# Fitting a helical minibinder to a sulfur carrier protein

A tyrosine sits on a loop of the molybdopterin synthase sulfur carrier subunit from a Chloroflexota bacterium, offering a ring to lean on and a hydroxyl for hydrogen bonding. This protein is our target, and our binder has 94 residues. Every structure and binding outcome here comes from computation, and none is measured.

Target sequence: MNVIVKFFGQHKEELNKSEIEIELKDSVTLDNLIQILKNKEPKFAKFDSYAIAVNLNYENLNYTIEDGDEIAIIPPVSGG

Starting binder: SLKEKVHRYLNILIRIQEIANENPDKKEAFRDIANYQAKVLIKLVKKLRNSSDVDDDSIEKLKSKMKSFLKDIDKNGVIDPDAFEELKDEVYKL

Predicted complex (target, then binder):
């Protein structure tokens, strides 16, 4: 299955890309996806605080990813 | 509740706008975040409009707050004009 991860603000600037497509063999949680993303994009690993939205809905790390999900990683606006 | 989510996500957008105004040198970075948050809010307002509980007094207070925010950012908003107009249209349909 394939998912699109979109980056915003400082993440987009520091990674020098607005999105990445990730191919997954199996359905995984957002937490698992974040670990995969950190391995694929080492510059992302230095960020430790952000919100995650799936298809325009903010979700927790235990959300189970579905094929074709659009994932947005939102940097903190006030440090949260 | 859906009303509480709309209120919470509106407050996030208000906060983004405030911080962007305080940090004009980072305005473009806040713009793309604000545009995304506006899209999130638009989707949620559409859900609320289709809800069976739109006749509550708290809905009118929420609608008034959203209209006040839209007036406030009319000249100084960080969100793109297209996102602003779409959010405005959805709020006025509520």
């Amino acid at each position: 299955m394939n998912v699109i991860v979109k980056f915003f603000g400082q993440h987009k600037e520091e990674l020098n890309k607005s999105e990445i497509e990730i191919e997954l063999k199996d359905s995984v949680t957002l937490d698992n996806l974040i670990q995969i993303l950190k391995n694929k994009e080492p510059k992302f690993a230095k960020f430790d605080s952000y919100a995650i939205a799936v298809n325009l809905n903010y979700e927790n790390l235990n959300y189970t990813i579905e094929d074709g999900d659009e994932i947005a990683i939102i940097p903190p606006v006030s440090g949260g | 509740s859906l009303k509480e989510k709309v209120h919470r996500y509106l407050n996030i957008l208000i906060r983004i706008q405030e911080i962007a105004n305080e940090n004009p040198d980072k305005k473009e970075a806040f713009r793309d975040i604000a545009n995304y948050q506006a899209k999130v809010l638009i989707k949620l307002v559409k859900k609320l409009r289709n809800s069976s509980d739109v006749d509550d007094d708290s809905i009118e207070k929420l609608k008034s707050k959203m209209k006040s925010f839209l007036k406030d950012i009319d000249k100084n908003g960080v969100i793109d004009p297209d996102a602003f107009e779409e959010l405005k249209d959805e709020v006025y349909k509520l």

That tyrosine is the target's Y58. The site also includes strand residues A53, A72 and I74, loop residues F8, G9 and L56, the charged K12 and E13, and a tail running through P75 and V77. The binder meets it with helix 1 (positions 9 to 19) and helix 2 (positions 29 to 43). Each trial mutates the incumbent, the best design so far.

## Trial 1: Y9F, I19T, A29Q

Would Y9F, I19T and A29Q hurt how this binder sticks to the target?

Prediction: No, likely no real effect. The starting design remains the incumbent.

The binder's F9 still rests on target Y58, suggesting that the ring matters more than the hydroxyl. The smaller T19 keeps target V77 but loses S78. Q29 reaches beyond target G9 to Q10 and hydrogen-bonds to E13. Gains and losses may cancel, or each may be minor.

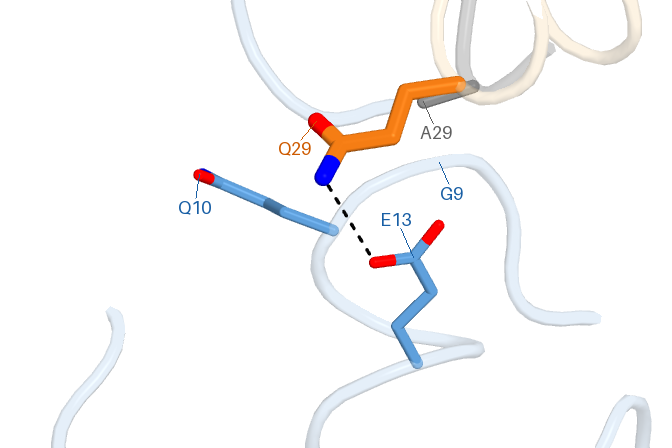
A29Q beside target G9, Q10 and E13, with the old side chain gray, the new one orange and target residues blue. Dashes in these pictures mark polar contacts in a single prediction; the discussion ignores those that don't recur across predictions.

## Trial 2: I33R, V40A

How does the I33R, V40A variant bind compared with the incumbent?

Prediction: It binds far more weakly.

No reliable bound arrangement emerges, so we reason from the old contacts. The binder's I33 lies against target G9 and P75, and its V40 against L56 and Y58. Arginine brings charge to a nonpolar patch and alanine offers less surface; either could be costly.

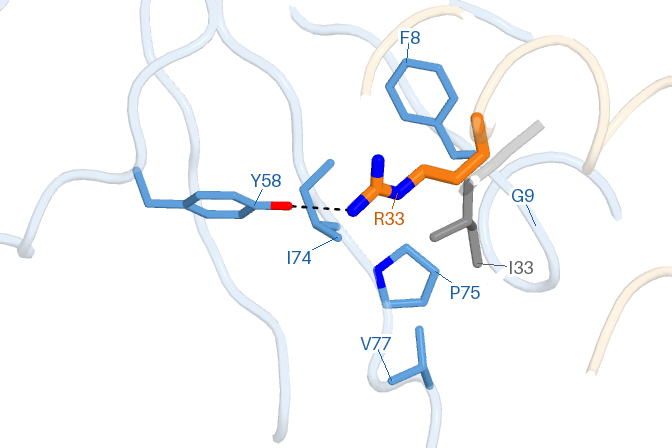
I33R with target F8, G9, Y58, I74, P75 and V77.

## Trial 3: Y9W, A29L

Do Y9W and A29L bring about stronger binding?

Prediction: No, binding weakens.

Despite its larger ring, the binder's W9 only grazes target Y58. Binder R8 now contacts that tyrosine and hydrogen-bonds to target N60 and the E59 backbone, while L29 adds target E13 to its G9 contact. Poorer ring packing may outweigh these additions, though the two mutations are not separated.

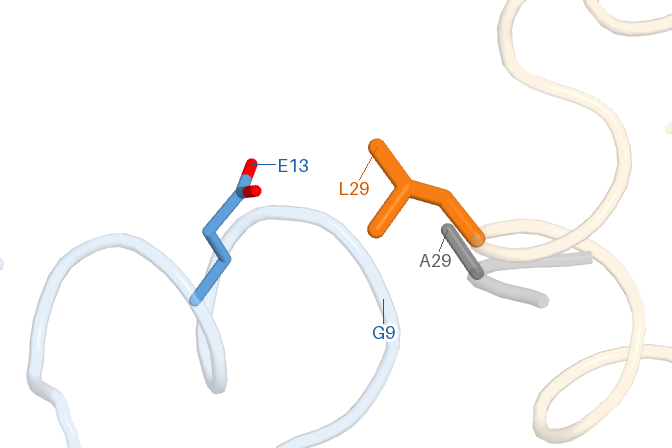
A29L next to target G9 and E13.

## Trial 4: A29G, V40F, K43R

Is the A29G, V40F, K43R variant a stronger binder?

Prediction: No, it is much weaker.

The complex cannot be modelled with confidence. Glycine removes the methyl facing target G9 and may loosen helix 2. Phenylalanine may be too bulky where valine meets target L56 and Y58. Arginine keeps the charge but changes the shape of a lysine that hydrogen-bonds to the target's N55 backbone.

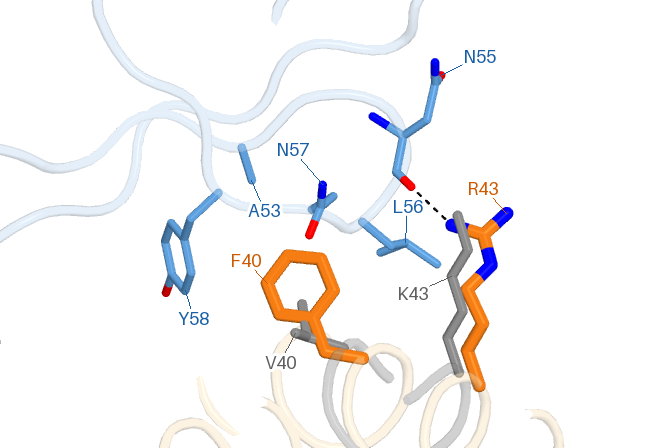
V40F and K43R with target A53, N55, L56, N57 and Y58.

## Trial 5: I33V, Y36E

Do I33V and Y36E do anything to binding at all?

Prediction: Yes, they weaken it greatly.

The variant finds no convincing placement. In the incumbent, Y36 spans a hydrophobic patch of target F8, A53, L56, A72 and I74. Glutamate replaces that ring with a charge that is expensive to bury, a plausible cause, although valine also trims the side chain facing target G9 and P75.

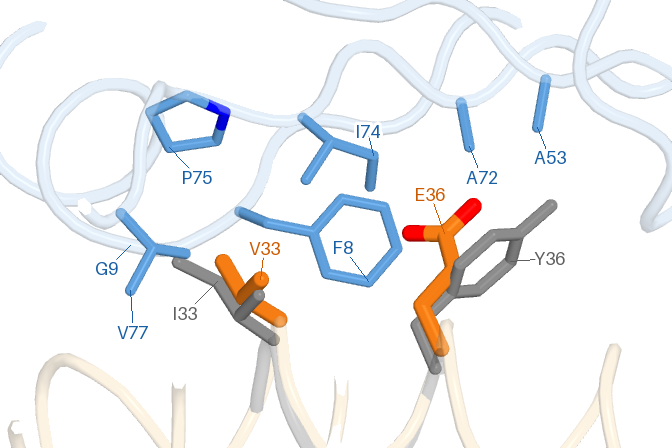
Y36E and I33V laid onto the earlier design's pose, with target F8, G9, A53, A72, I74, P75 and V77.

## Trial 6: A29L, D53F

What do A29L and D53F mean for target engagement?

Prediction: Probably stronger engagement. This variant becomes the incumbent, and both mutations carry forward.

L29 touches target G9, as alanine does. Binder position 53 lies in a loop and has no lasting target contact before or after. These contacts do not explain the gain, and since A29L also appears in the less favorable trial 3, we cannot simply credit leucine.

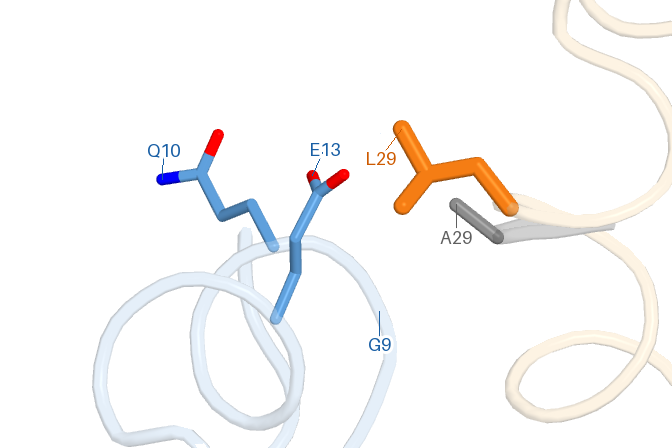
A29L near target G9, Q10 and E13.

## Trial 7: I19M, K43Y

Would I19M and K43Y hurt the binder's grip?

Prediction: Yes, they are expected to hurt.

M19 keeps isoleucine's contacts with target V77 and S78. Y43 lies against target L56 and N57, without lysine's hydrogen bond to the N55 backbone. Elsewhere, binder I33 loses the V77 contact it has in the incumbent, and binder K39 leaves L56. The cost may come from this wider loosening.

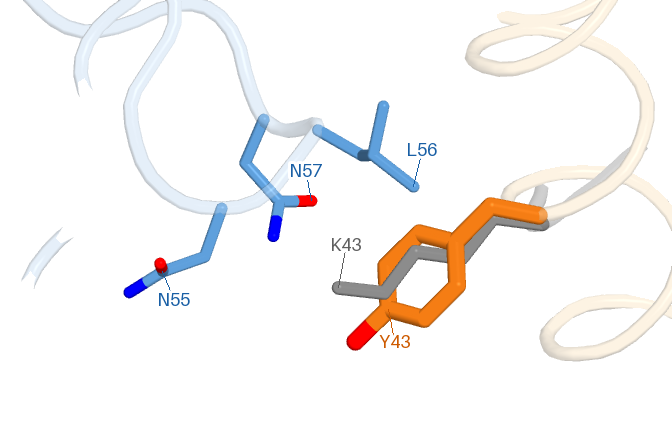
K43Y with target N55, L56 and N57.

## Trial 8: I16V, F30Y, K43R

How does binding with I16V, F30Y and K43R compare with the incumbent's?

Prediction: It is weaker.

V16 still meets target V77, with a smaller side chain. Neither ring at binder position 30 holds a consistent target contact here. R43 keeps target L56 and moves its hydrogen bond from the N55 backbone to N57, while binder L29 picks up target E13. Nothing in these contacts clearly accounts for the decline.

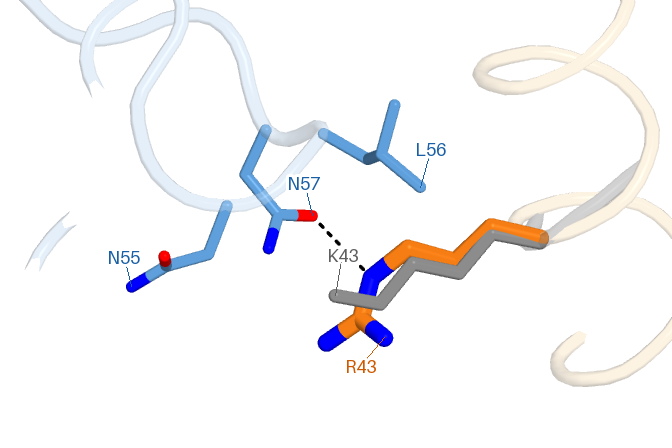
K43R alongside target N55, L56 and N57.

## Trial 9: D32N, K43I

Does pairing D32N with K43I strengthen binding?

Prediction: No, binding weakens sharply.

There is no dependable complex to inspect. The incumbent's D32 touches target F8, hydrogen-bonds to the G9 backbone and forms a salt bridge with K12. Asparagine is similar in size but neutral, so the lost charge is a reasonable suspect. Isoleucine also removes the amine that binder position 43 offers target N55.

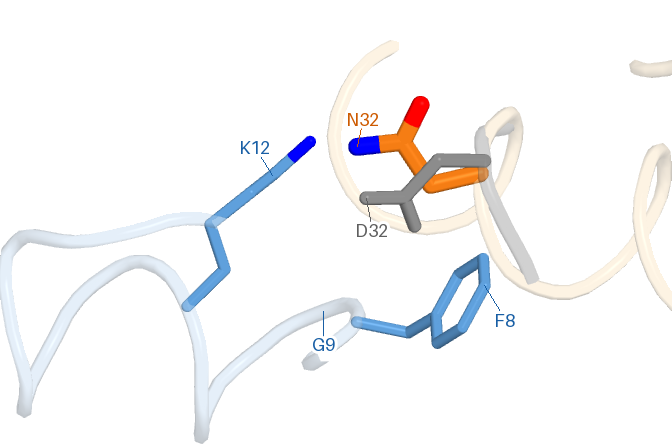
D32N laid onto the earlier design's pose, with target F8, G9 and K12.

## Trial 10: I19P, F30M

Do I19P and F30M make a stronger binder?

Prediction: No, a far weaker one.

The binder's position on the target becomes uncertain. Proline lacks the backbone hydrogen that a helix needs, and could distort helix 1 where I19 meets target V77 and S78. F30 has no persistent target contact in this incumbent, but replacing it could disturb the binder's own packing.

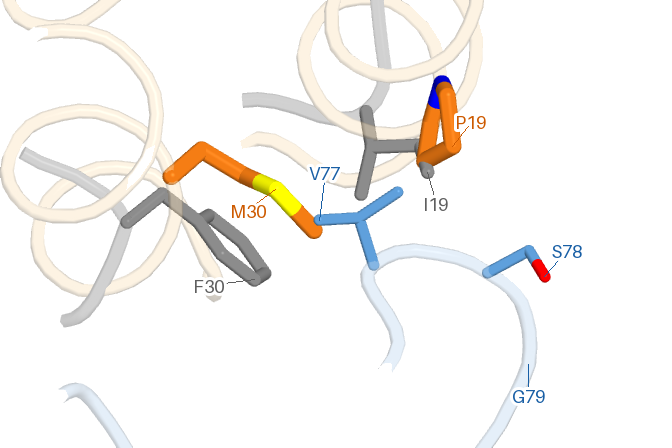
I19P and F30M near target V77, S78 and G79.

## Trial 11: Y9F, L29H, K39E

Do Y9F, L29H and K39E change binding at all?

Prediction: Yes, they weaken it severely.

F9 stays on target Y58, and E39 stays on L56. H29 keeps target G9, adds Q10 and hydrogen-bonds to E13. The contacts therefore leave the loss unexplained. One possibility is that reversing the charge at binder position 39 suits this acidic target poorly.

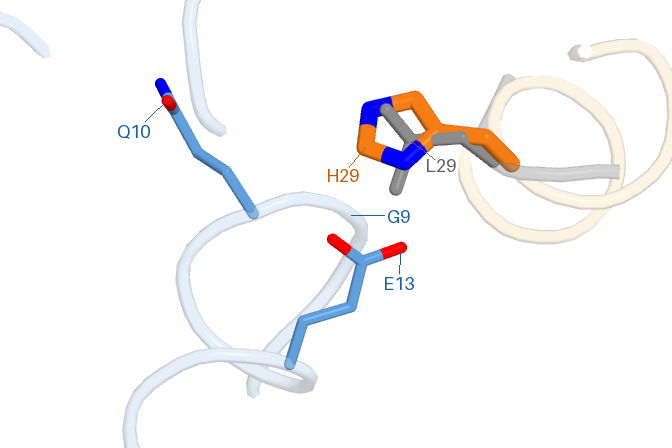
L29H with target G9, Q10 and E13.

## Trial 12: Q37L, K39E

What follows for target engagement from Q37L and K39E?

Prediction: Probably much weaker engagement.

No trustworthy docking emerges. Leucine cannot make the hydrogen bond that binder Q37 forms with target Y58, and glutamate again puts negative charge beside target L56. K39E is shared with trial 11, which raises suspicion without isolating it.

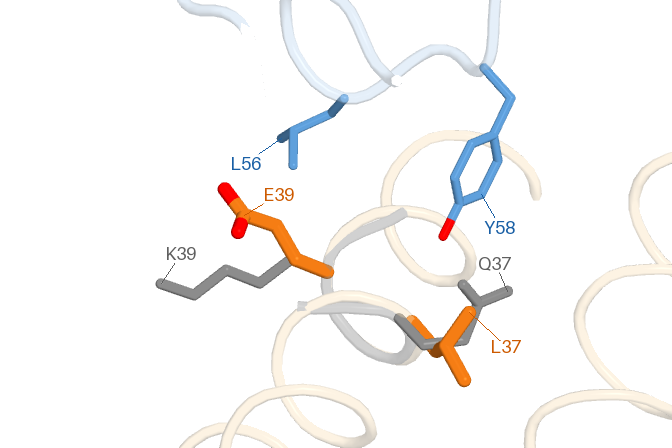
Q37L and K39E laid onto the earlier design's pose, with target L56 and Y58.

## Trial 13: I16V, I33R

Would I16V and I33R harm the binder's hold?

Prediction: Yes, badly.

The bound arrangement is again unresolved. Valine shortens the side chain facing target V77, while arginine replaces an isoleucine now nestled among target F8, G9, P75 and V77. Trial 8 retains a defined interface with I16V, whereas both I33R variants lose it, pointing toward arginine as the larger problem.

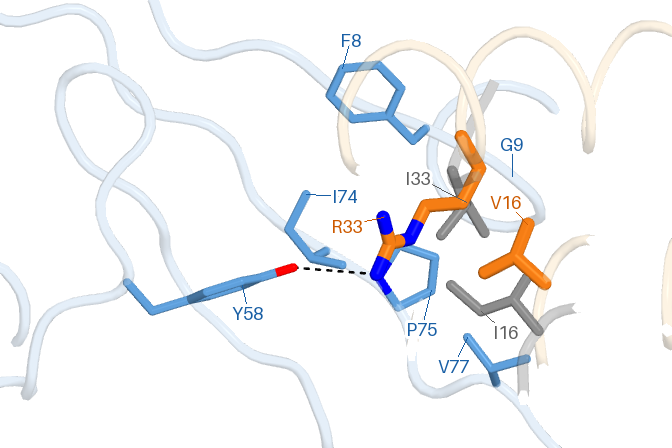
I33R and I16V with target F8, G9, Y58, I74, P75 and V77.

## Trial 14: D32E, I33V, Y36W

How does the D32E, I33V, Y36W variant bind relative to the incumbent?

Prediction: It binds much more weakly.

Each mutation preserves chemical character, yet no credible complex results. Glutamate lengthens the reach toward target G9 and K12, valine withdraws a methyl from the patch around P75, and tryptophan enlarges the ring over F8 and I74. This stretch of helix 2 seems sensitive to shape as well as chemistry.

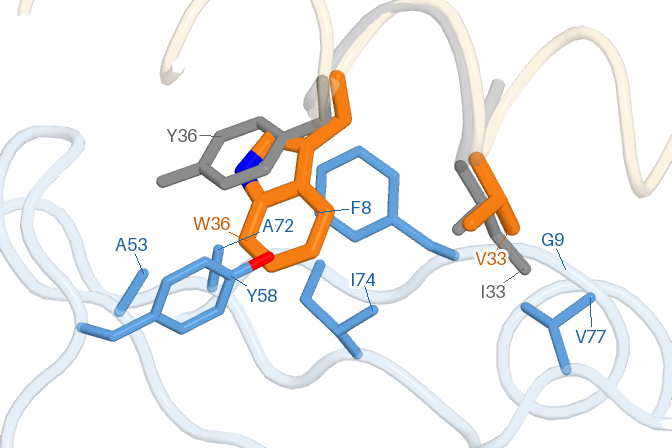
Y36W and I33V laid onto the earlier design's pose, with target F8, G9, A53, Y58, A72, I74 and V77.

## Trial 15: I19K, Y36F

Do I19K and Y36F lead to tighter binding?

Prediction: No, binding weakens.

F36 keeps all of tyrosine's partners and adds target Y58, so a six-membered ring still appears to fit. K19 keeps target V77 but loses S78, and binder I33 loses V77. Poorer packing on the target's tail may be responsible, though the missing hydroxyl could also matter.

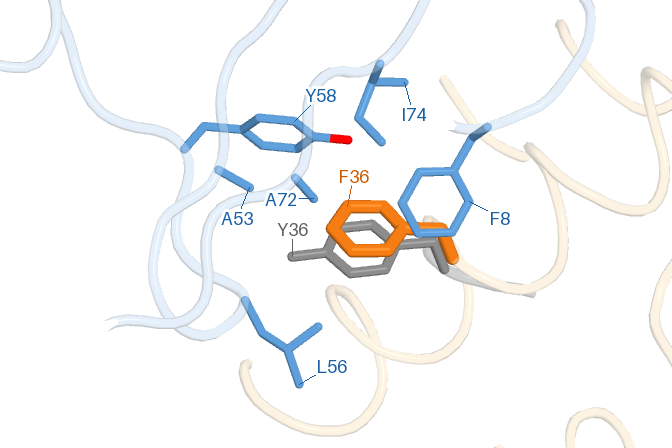
Y36F among target F8, A53, L56, Y58, A72 and I74.

## Trial 16: K39L, V40I, K43H

Is the K39L, V40I, K43H variant a stronger binder?

Prediction: Yes, stronger. It becomes the incumbent, keeping all three mutations.

I40 meets target L56 and Y58 with one more carbon than valine, possibly filling the space better. L39 only brushes L56. H43 keeps L56 but gives up the N55 backbone hydrogen bond, which thus appears dispensable. Elsewhere, binder K26 gains a hydrogen bond to the target's G79 backbone, and binder Y36 loses A53. No single mutation can take the credit.

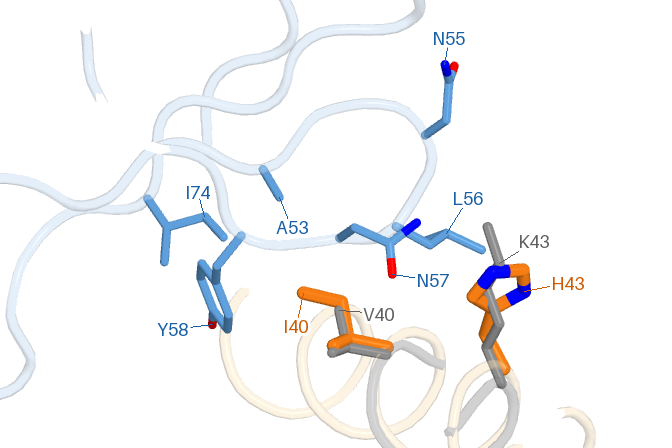
V40I and K43H with target A53, N55, L56, N57, Y58 and I74.

## Trial 17: L29I, I33L, Y36Q

Do L29I, I33L and Y36Q have any effect on binding?

Prediction: Yes, they weaken it drastically.

The variant cannot be placed reliably. Glutamine removes the ring covering target F8, L56, A72 and I74, which seems the likeliest cause. The other two mutations keep size but shift branching, beside target G9 and the P75 patch, and may contribute.

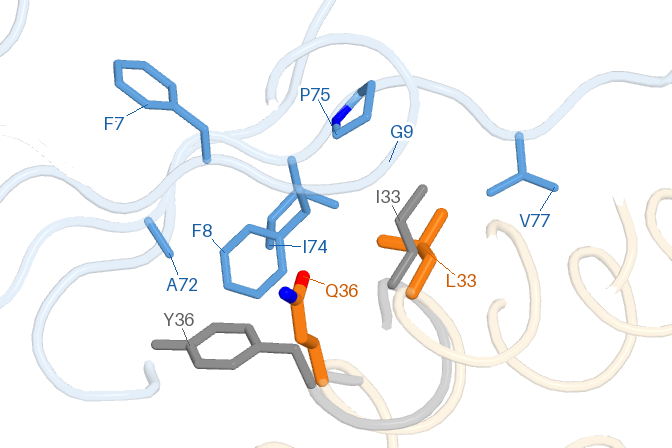
I33L and Y36Q laid onto the earlier design's pose, with target F7, F8, G9, A72, I74, P75 and V77.

## What does this target want from a binder?

The best design comes from trial 16. It carries A29L, K39L, V40I, K43H and D53F, has a confidently modelled interface, and is predicted to bind more strongly than the start.

Final binder: SLKEKVHRYLNILIRIQEIANENPDKKELFRDIANYQALILIHLVKKLRNSSFVDDDSIEKLKSKMKSFLKDIDKNGVIDPDAFEELKDEVYKL

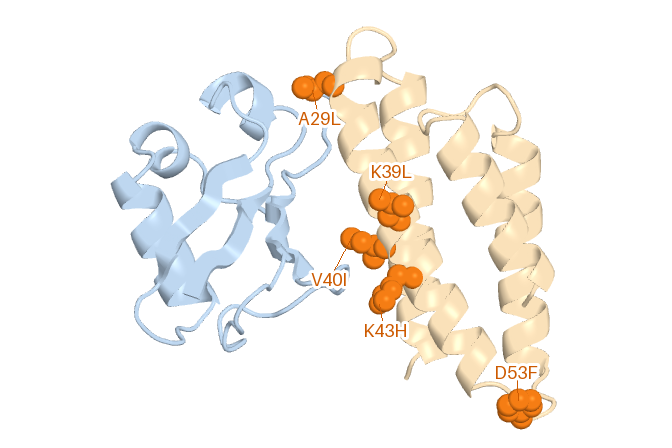
The whole final complex, with the target pale blue, the binder pale orange and side chains that differ from the start as orange spheres.

Because mutations come in groups, preferences at single positions remain inferences. The predictions favor a closely fitted helix 2: D32 against target G9 and K12, I33 among F8, G9, P75 and V77, Y36 over F8, L56, A72 and I74, and Q37 hydrogen-bonding to Y58. At binder position 40, they favor a medium, branched hydrophobic side chain against target L56 and Y58, with isoleucine in the best design.

Around that core, they favor tyrosine or perhaps phenylalanine at binder position 9 for target Y58, and isoleucines at 16 and 19 for the target's tail. Leucines at binder positions 29 and 39 and histidine at 43 suit the edges, at least in combination.

The predictions disfavor variants that put charge at binder position 33, neutralize 32, strip the ring from 36, make 39 acidic, place alanine or phenylalanine at 40, or put proline in helix 1. Extra hydrogen bonds at the rim bring no dependable predicted gain, so the modelled priority is to preserve the shape of the hydrophobic core and the polar contacts that flank it.